User: What surface of this bacterial RelE/ParE family toxin, from a type II toxin-antitoxin system, does the nanobody cover?

Target: MVFIESSRFSDRRRRYLDDDAFRSLQNLILMHPEQGRLIRGGRGLRKIRFAPSGRGKSGAFRVIYYLAVGESIIYLLDLYSKSDKDDLTPDEIKALAALIKP

Starting nanobody: QVQLVESGGGSAQPGGSLRLSCAVSGSVSNFDFMGWFRQAPGKQRELVARIIVRDGRTNYADSVKGRFTISRDNGWNTVYLQSNSLKPEDSAVYYCNVKRINRITLRQDRYWGQGTQVTVSS

Predicted complex (target, then binder):
């Protein structure tokens, strides 16, 4: 499996996660790549909760990703703090899905 | 833009070896994948070997595992396929391929060489 980051994910990851935390996120997804909940209307986009070690629950994040099984690629599309945002809007979901499905 | 030139193809006896080379040039250098595909007459083009540029990991088709080795130079200007223990079923046109994924749009730009023929006598 290969992780490919969108530019939005990379910008937010650099802001919110150190290298160890990002490695832990990658390992979490790799344990069971299909474990993230399918997003309604997301055309296969998945959402997973991630809480970095040593930060407690106040640092919890949502990670939006897409599992491209045929290519052995996991696309990391977005990252946001749970405290700042509960869910993606329908327009946000549509925009992210359009990145994956031409 | 991007130019791919394969070399090293030709004829071999069963059990023989060939070393394919792909010279990569042009104005773009941030590829995500580099690899070799092949196409035999009447068959679909299939992946033979892939190298992941970011970390150097490789993937091989089951039909070539243990016989073929993909490698590259330090600058990613040349990608190689060392093809050992050749069989008649390895006969095909071999294509070098590089792929880049746009990080904003996630569109995939794929670039192909003209191909080089490999023929293993039966």
């Amino acid at each position: 499996m290969v992780f490919i980051e969108s530019s939005r994910f990379s910008d937010r990851r650099r802001r919110y996660l150190d290298d160890d935390a990002f490695r832990s996120l990658q390992n979490l997804i790799l344990m069971h790549p299909e474990q993230g909940r399918l997003i309604r209307g997301g055309r296969g986009l998945r959402k997973i909760r991630f809480a970095p070690s040593g930060r407690g629950k106040s640092g919890a994040f949502r990670v939006i990703y897409y599992l491209a099984v045929g290519e052995s690629i996991i696309y990391l599309l977005d990252l946001y703090s749970k405290s700042d945002k509960d869910d993606l809007t329908p327009d946000e979901i549509k925009a992210l899905a359009a990145l994956i499905k031409p | 833009q991007v130019q791919l030139v394969e070399s090293g193809g030709g004829s071999a006896q069963p059990g023989g070896s060939l070393r394919l080379s792909c010279a990569v040039s042009g104005s773009v250098s941030n590829f995500d994948f580099m690899g070799w595909f092949r196409q035999a007459p009447g068959k679909q083009r299939e992946l033979v070997a892939r190298i992941i540029v970011r970390d150097g990991r490789t993937n091989y088709a089951d039909s070539v595992k243990g016989r073929f080795t993909i490698s590259r130079d330090n600058g990613w200007n040349t990608v190689y396929l060392q093809s050992n223990s050749l069989k008649p079923e390895d006969s095909a046109v071999y294509y070098c391929n590089v792929k880049r994924i746009n990080r904003i749009t996630l569109r995939q730009d794929r670039y192909w060489g003209q191909g080089t023929q490999v023929t293993v006598s039966s």

Reply: It covers the target's N-terminal stretch, Met1 to Ser7, a strand region around Glu71, Ile73 and Tyr75, and helical Leu99. Numbering runs sequentially along each chain, without an antibody scheme. All structures and binding effects here are computed, not measured.

User: What does Arg54Asn+Ile104Thr do to the binder? In CDR2, Arg54 hydrogen-bonds to the target's Phe3 backbone, and in CDR3, Ile104 grazes target Ser7 and Leu99.

Reply: This mutant is predicted to be harmful. Thr104 gains a hydrogen bond to Ser7, but Asn54 loses contact, perhaps being too short. Neither substitution can be blamed individually.

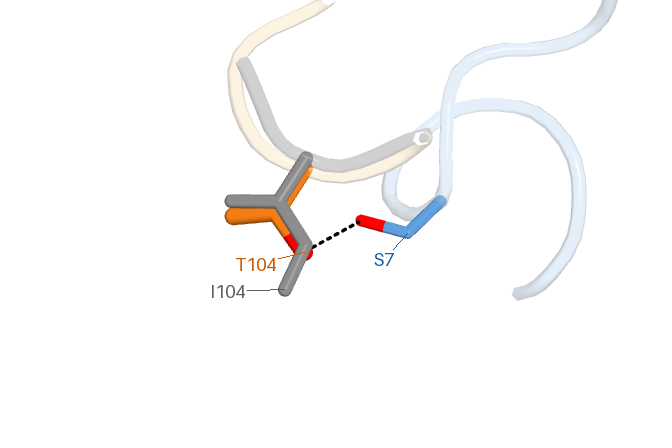
Ile104Thr beside Ser7, with the old side chain gray, the new one orange and target residues blue. Dashes in these pictures mark polar contacts in a single prediction; the description keeps to bonds found in a majority of the models.

User: And Ile52Thr+Val53Ile in CDR2? Ile52 rests against target Val2, while Val53 has no stable contact.

Reply: The pair is predicted to be helpful and becomes the working design. Thr52 only brushes Val2, Ile53 stays out of contact, and binder Arg54 loses its hydrogen bond, so the contacts leave the gain unexplained.

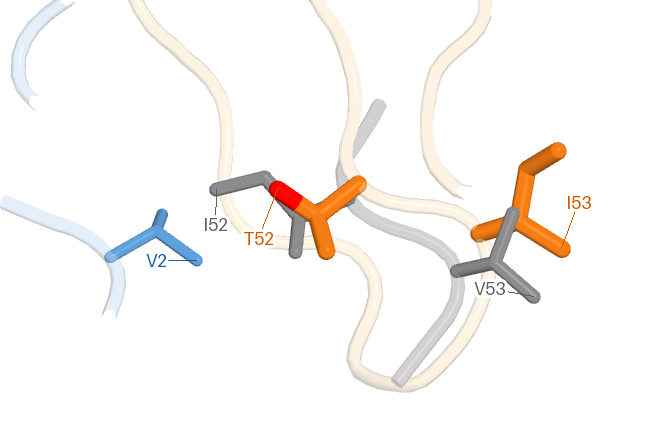
Ile52Thr+Val53Ile with target Val2.

User: Binder Lys99, in CDR3, forms a salt bridge with target Glu71. What about Lys99Met?

Reply: The prediction is that it is very harmful, with no reliable binding arrangement. Methionine is uncharged, so the acidic Glu71 probably misses a positive partner in this design.

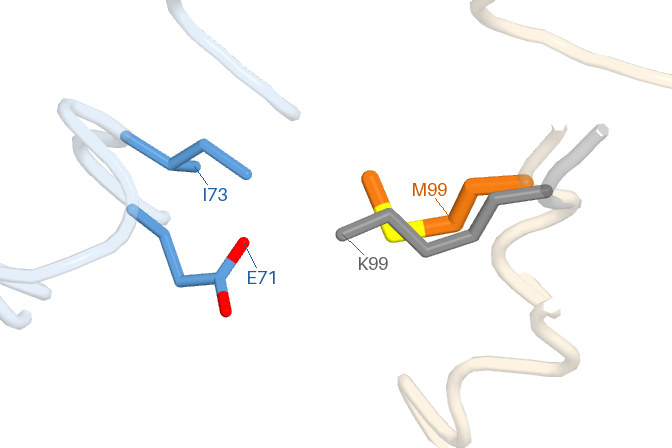
Lys99Met with target Glu71 and Ile73.

User: Binder Arg110 also pairs with target Glu71 in the working design. How does Arg110Tyr fare?

Reply: It is predicted to be harmless, though no improvement, so Arg110 stays. Tyr110 makes no lasting contact, suggesting this salt bridge is dispensable while binder Lys99 serves Glu71.

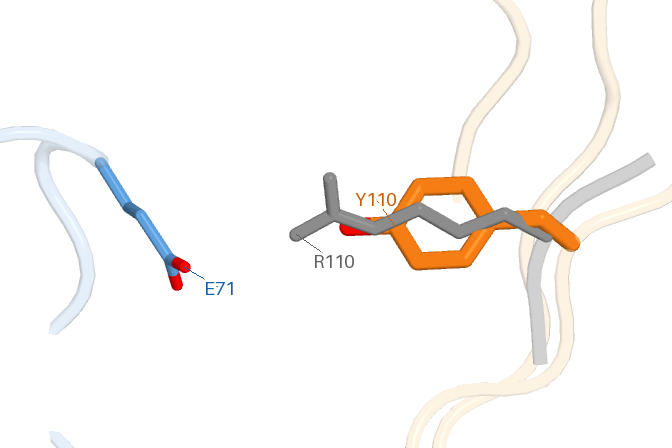
Arg110Tyr with target Glu71.

User: What about Arg50Met? This CDR2 arginine hydrogen-bonds to the backbone of target Glu71.

Reply: That is predicted to be severely harmful. The binder cannot be placed with confidence, plausibly because methionine's side chain has no hydrogen-bond donor.

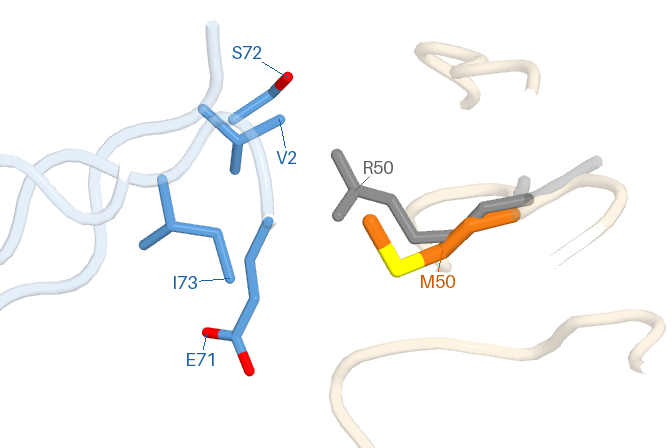
Arg50Met with target Val2, Glu71, Ser72 and Ile73.

User: Consider Arg103Lys+Leu106Thr+Arg110Thr in CDR3. Arg103 lies against target Ile4 and bonds backbone to backbone with Ser7, Leu106 covers target Ser6 and Leu99, and Arg110 pairs with Glu71.

Reply: Together they are predicted to be very harmful, and no dependable complex emerges. Lost packing at 103 or 106 could be responsible, but the effects cannot be separated.

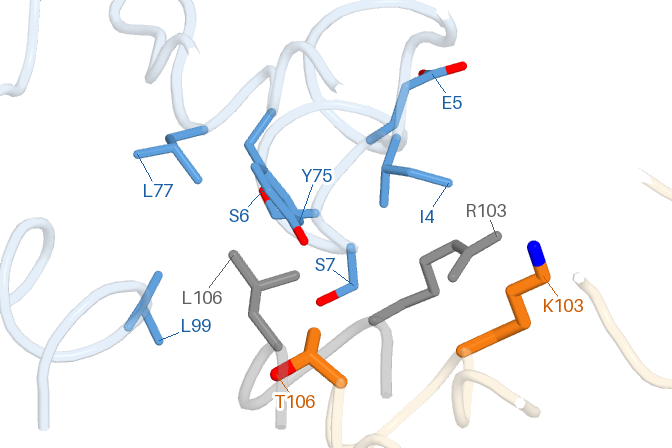
Leu106Thr and Arg103Lys, laid onto the earlier design's pose, with target Ile4, Ser6, Ser7 and Leu99.

User: And Phe33Tyr+Thr105Asp+Gln108Tyr? Phe33, in CDR1, sits against target Val2 and Ile73. In CDR3, Thr105 skims target Leu99, and Gln108 hydrogen-bonds to Glu71 and Tyr75.

Reply: This combination is predicted to be highly harmful, leaving the binder's placement uncertain. A hydroxyl or charge beside nonpolar target residues may be costly, as may losing glutamine's hydrogen bonds.

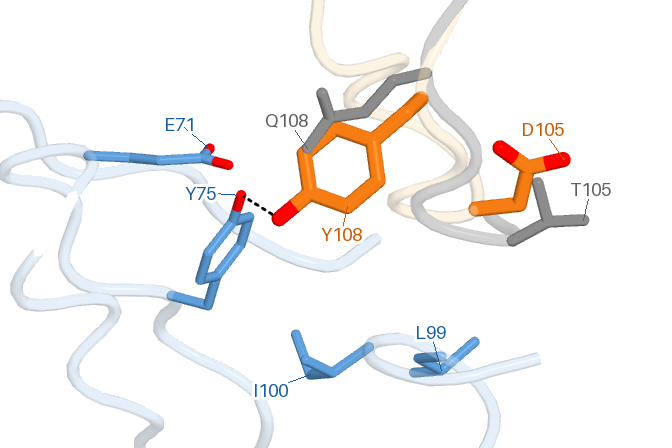
Gln108Tyr and Thr105Asp with target Glu71, Tyr75, Leu99 and Ile100.

User: What of Phe33Tyr+Asn59His+Ile101Asp? Besides Phe33's contacts, CDR2's Asn59 grazes target Met1 and Ser72, and CDR3's Ile101 nestles against target Ile4 and Tyr75.

Reply: It is predicted to be strongly harmful, with no trustworthy binding geometry. Burying aspartate against a hydrophobic patch is a likely penalty, although both mutants containing Tyr33 fare badly, so that residue is also suspect.

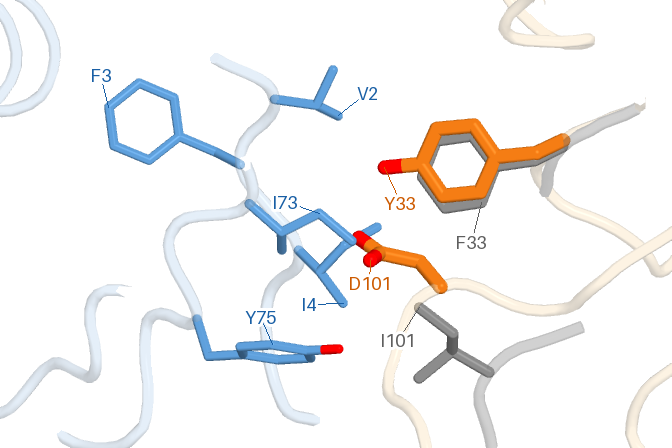
Phe33Tyr and Ile101Asp, laid onto the earlier design's pose, with target Val2, Ile4, Ile73 and Tyr75.

User: How about Lys99Met+Arg107Lys+Gln108Lys in CDR3? Lys99 pairs with target Glu71, Arg107 has no regular partner, and Gln108 bonds to Glu71 and Tyr75.

Reply: This mutant is predicted to be helpful, and all three substitutions enter the working design. Lys108 now forms a salt bridge with Glu71, Lys107 brushes target Lys101, and Met99 makes no stable contact. Binder Arg57 loses a hydrogen bond to the target's Met1 backbone. Since Lys99Met alone is so damaging, Lys108 probably compensates by supplying the charge from another position.

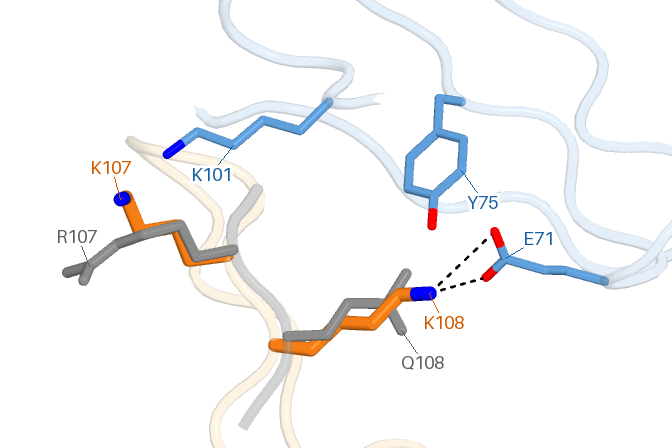
Gln108Lys and Arg107Lys with target Glu71, Tyr75 and Lys101.

User: Binder Arg50 still bonds to the backbone of target Glu71. What does Arg50Tyr do?

Reply: Tyrosine is predicted to be very harmful, giving no convincing complex. It can donate a hydrogen bond, so arginine's reach, flexibility or charge probably matters too.

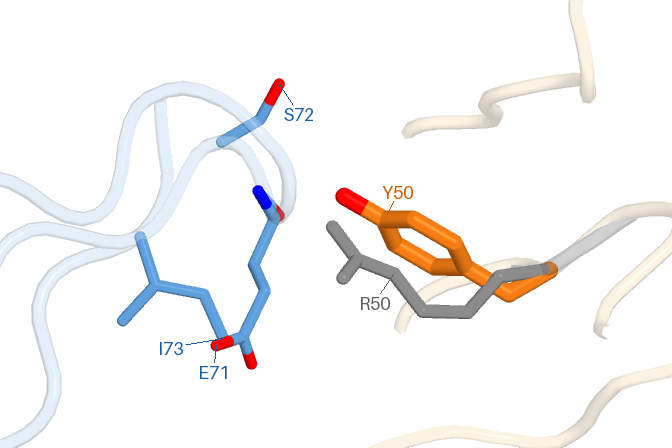
Arg50Tyr, laid onto the earlier design's pose, with target Glu71, Ser72 and Ile73.

User: And Phe33Ile, where the binder's ring now rests on target Ile73?

Reply: It is predicted to be severely harmful. Ile33 meets target Ile4 instead, while binder Ile101 and Arg103 lose their packing against Tyr75 and Ile4, respectively. Binder Arg50 and Asp55 gain hydrogen bonds to the target's Ser72 backbone and Gln26, but binder Arg54 approaches the like-charged target Arg14. The ring apparently helps set the binder's orientation.

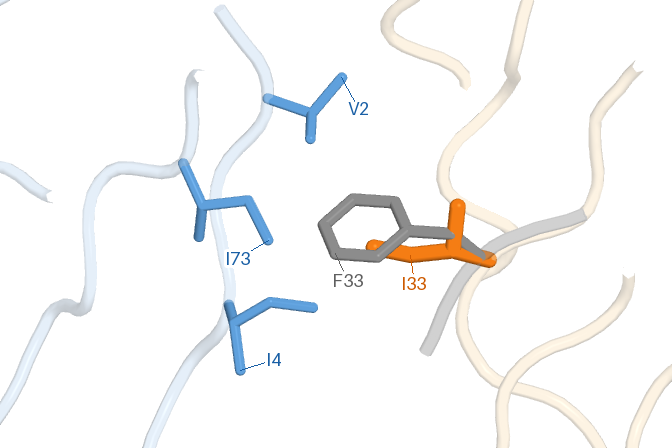
Phe33Ile, with the old binder laid onto the new pose, and target Val2, Ile4 and Ile73.

User: Binder Leu106 lies against target Ser6, Tyr75 and Leu99. What about Leu106Ala?

Reply: Trimming it is predicted to be highly harmful, and the binder finds no reliable position. A lone methyl group probably cannot fill the space between those residues.

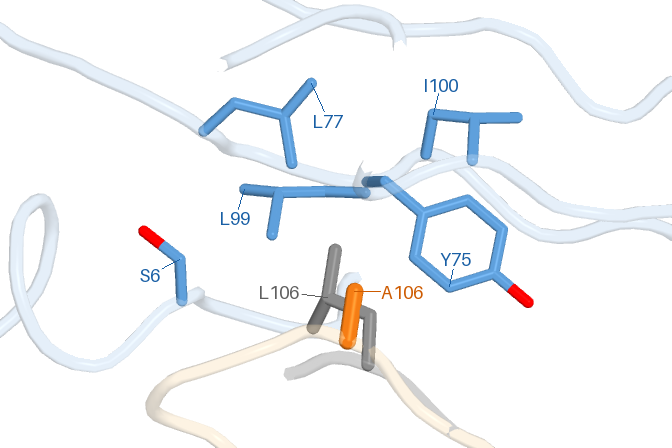
Leu106Ala with target Ser6, Tyr75, Leu77, Leu99 and Ile100.

User: What happens with Asn59His+Arg103Ser? Asn59 skims target Ser72. Arg103 leans on target Ile4 and Ser7 and hydrogen-bonds to the backbones of Glu5 and Ser7.

Reply: The pair is predicted to be very harmful. His59 gains packing and a hydrogen bond at Ser72, but Ser103 keeps only the backbone bond to Ser7. Losing arginine's long side chain is the likelier cause, though it is not isolated.

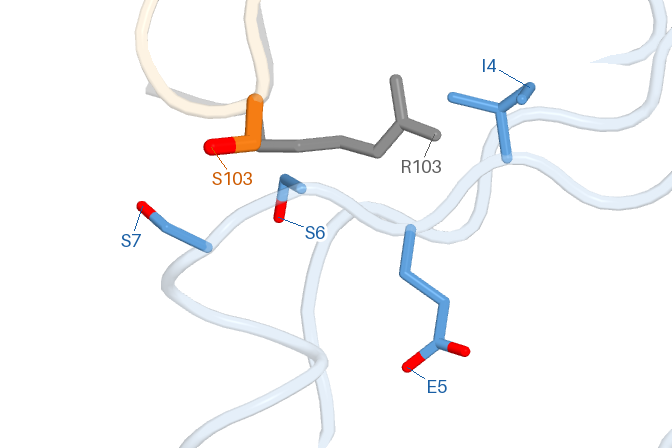
Arg103Ser with target Ile4, Glu5, Ser6 and Ser7.

User: Binder Thr52 sits snugly against target Val2 in the working design. How does Thr52Asn fare?

Reply: It is predicted to be strongly harmful. Asn52 makes only glancing contact with Val2. Threonine and the original isoleucine both offer a branched shape and a methyl group, which may suit valine better than an amide does.

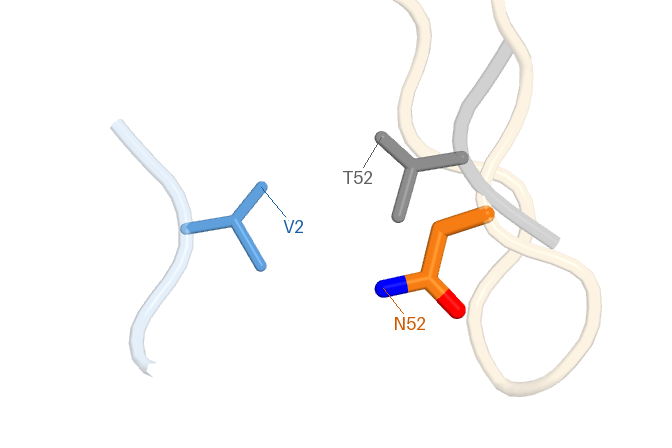
Thr52Asn with target Val2.

User: And Ile104Tyr, where the binder grazes target Ser7 and Leu99?

Reply: This one is predicted to be harmless, without gain, and is not kept. Tyr104 settles against Ser7, but that contact seems to add little.

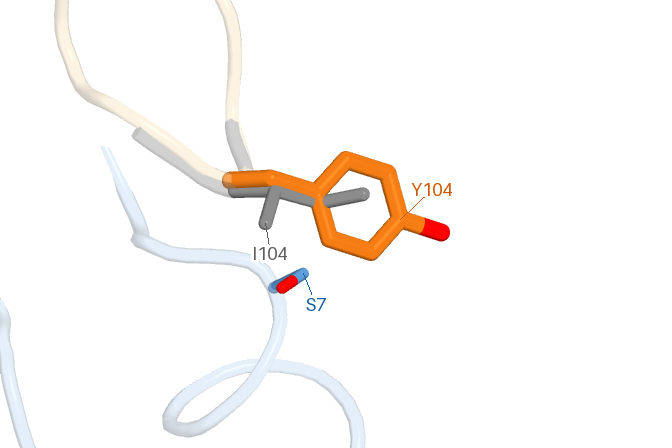
Ile104Tyr with target Ser7.

User: What does Asn59Gly do, given the binder asparagine's light touch on target Ser72?

Reply: Removing the side chain is predicted to be neutral, so the working design stands. Gly59 makes no contact, and binder Arg57 regains its bond to target Met1. Asparagine apparently contributes little.

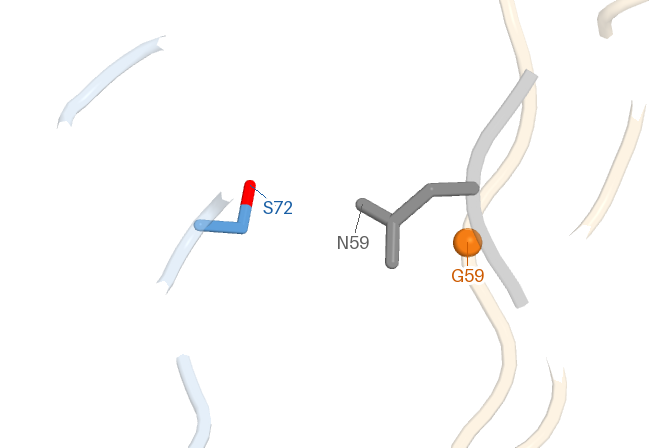
Asn59Gly with target Ser72.

User: And Asn59Met, replacing that same light contact with Ser72?

Reply: Methionine is predicted to be helpful and joins the working design. It lies against target Glu71, probably reaching the carbon portion of that side chain and adding packing that asparagine and glycine cannot.

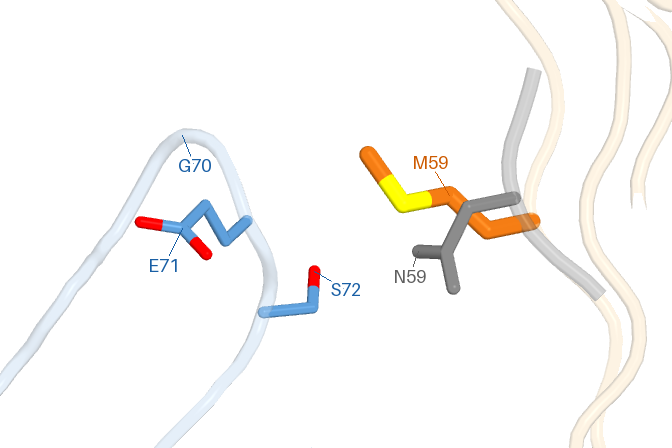
Asn59Met with target Gly70, Glu71 and Ser72.

User: What about Met59Asn+Met99Ala? Binder Met59 rests on target Glu71, while binder Met99 has no consistent contact.

Reply: This mutant is predicted to be harmful. Asn59 returns to grazing Ser72 and Ala99 stays out of contact, although binder Lys108 gains a hydrogen bond to target Tyr75. Undoing Met59 could explain the loss, leaving alanine's effect unclear.

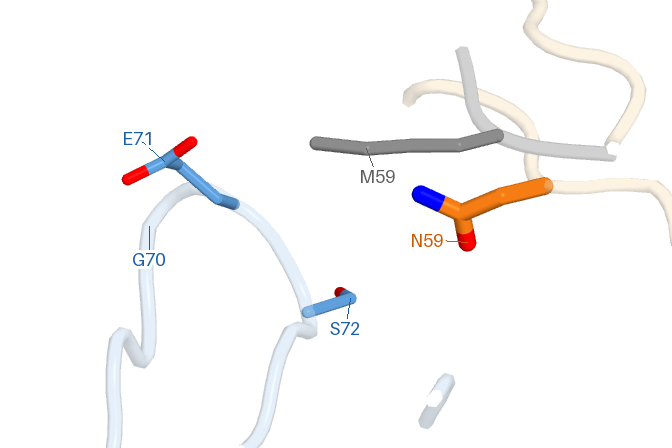
Met59Asn with target Gly70, Glu71 and Ser72.

User: And Ile104Arg, at the binder position that skims target Ser7 and Leu99?

Reply: It is predicted to be harmless but brings no benefit, so Ile104 remains. Arginine brushes the same residues, suggesting a tolerant position at the interface's edge.

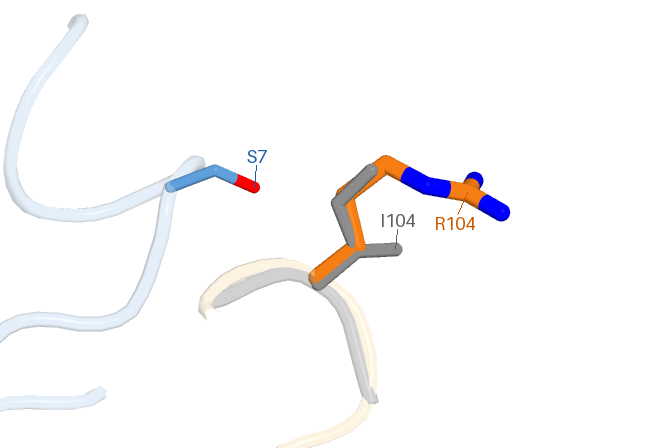
Ile104Arg with target Ser7.

User: Which design comes out best, and what does this target want?

Reply: The best carries Ile52Thr+Val53Ile+Asn59Met+Lys99Met+Arg107Lys+Gln108Lys. It is predicted to bind far better than the starting nanobody, with a confidently modelled interface.

Final nanobody: QVQLVESGGGSAQPGGSLRLSCAVSGSVSNFDFMGWFRQAPGKQRELVARITIRDGRTMYADSVKGRFTISRDNGWNTVYLQSNSLKPEDSAVYYCNVMRINRITLKKDRYWGQGTQVTVSS

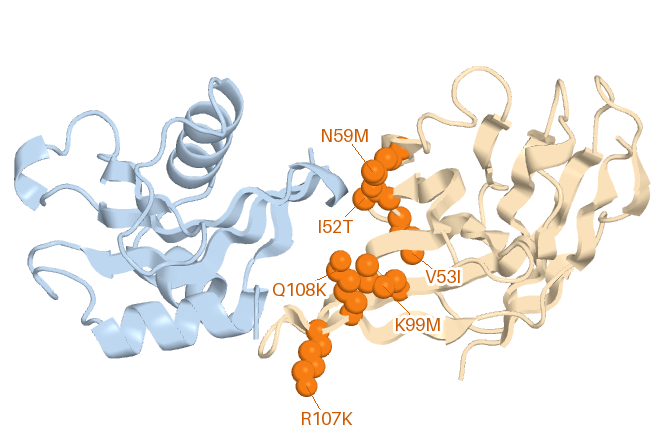
The final complex, target pale blue and binder pale orange, with side chains that differ from the start as orange spheres.

The predictions favor nonpolar packing from binder Phe33 against target Val2 and Ile73, and from binder Leu106 against target Ser6 and Leu99. Binder Ile101 against Ile4 and Tyr75, and Arg103 along Ile4 and Ser7, also appear important, though they change only in combinations. Threonine at binder position 52 suits the space beside Val2.

Around target Glu71, the predictions favor Arg50 bonding to the backbone, Met59 lying alongside, and a lysine salt bridge, from binder position 108 in the best design or 99 earlier. Position 104 accepts varied side chains, and Arg110 appears replaceable.

They argue against replacing Arg50 or Phe33, shrinking Leu106, putting asparagine at 52, and removing Lys99 without supplying another lysine for Glu71. More tentatively, they discourage a short side chain at binder position 103 or a charge at 101.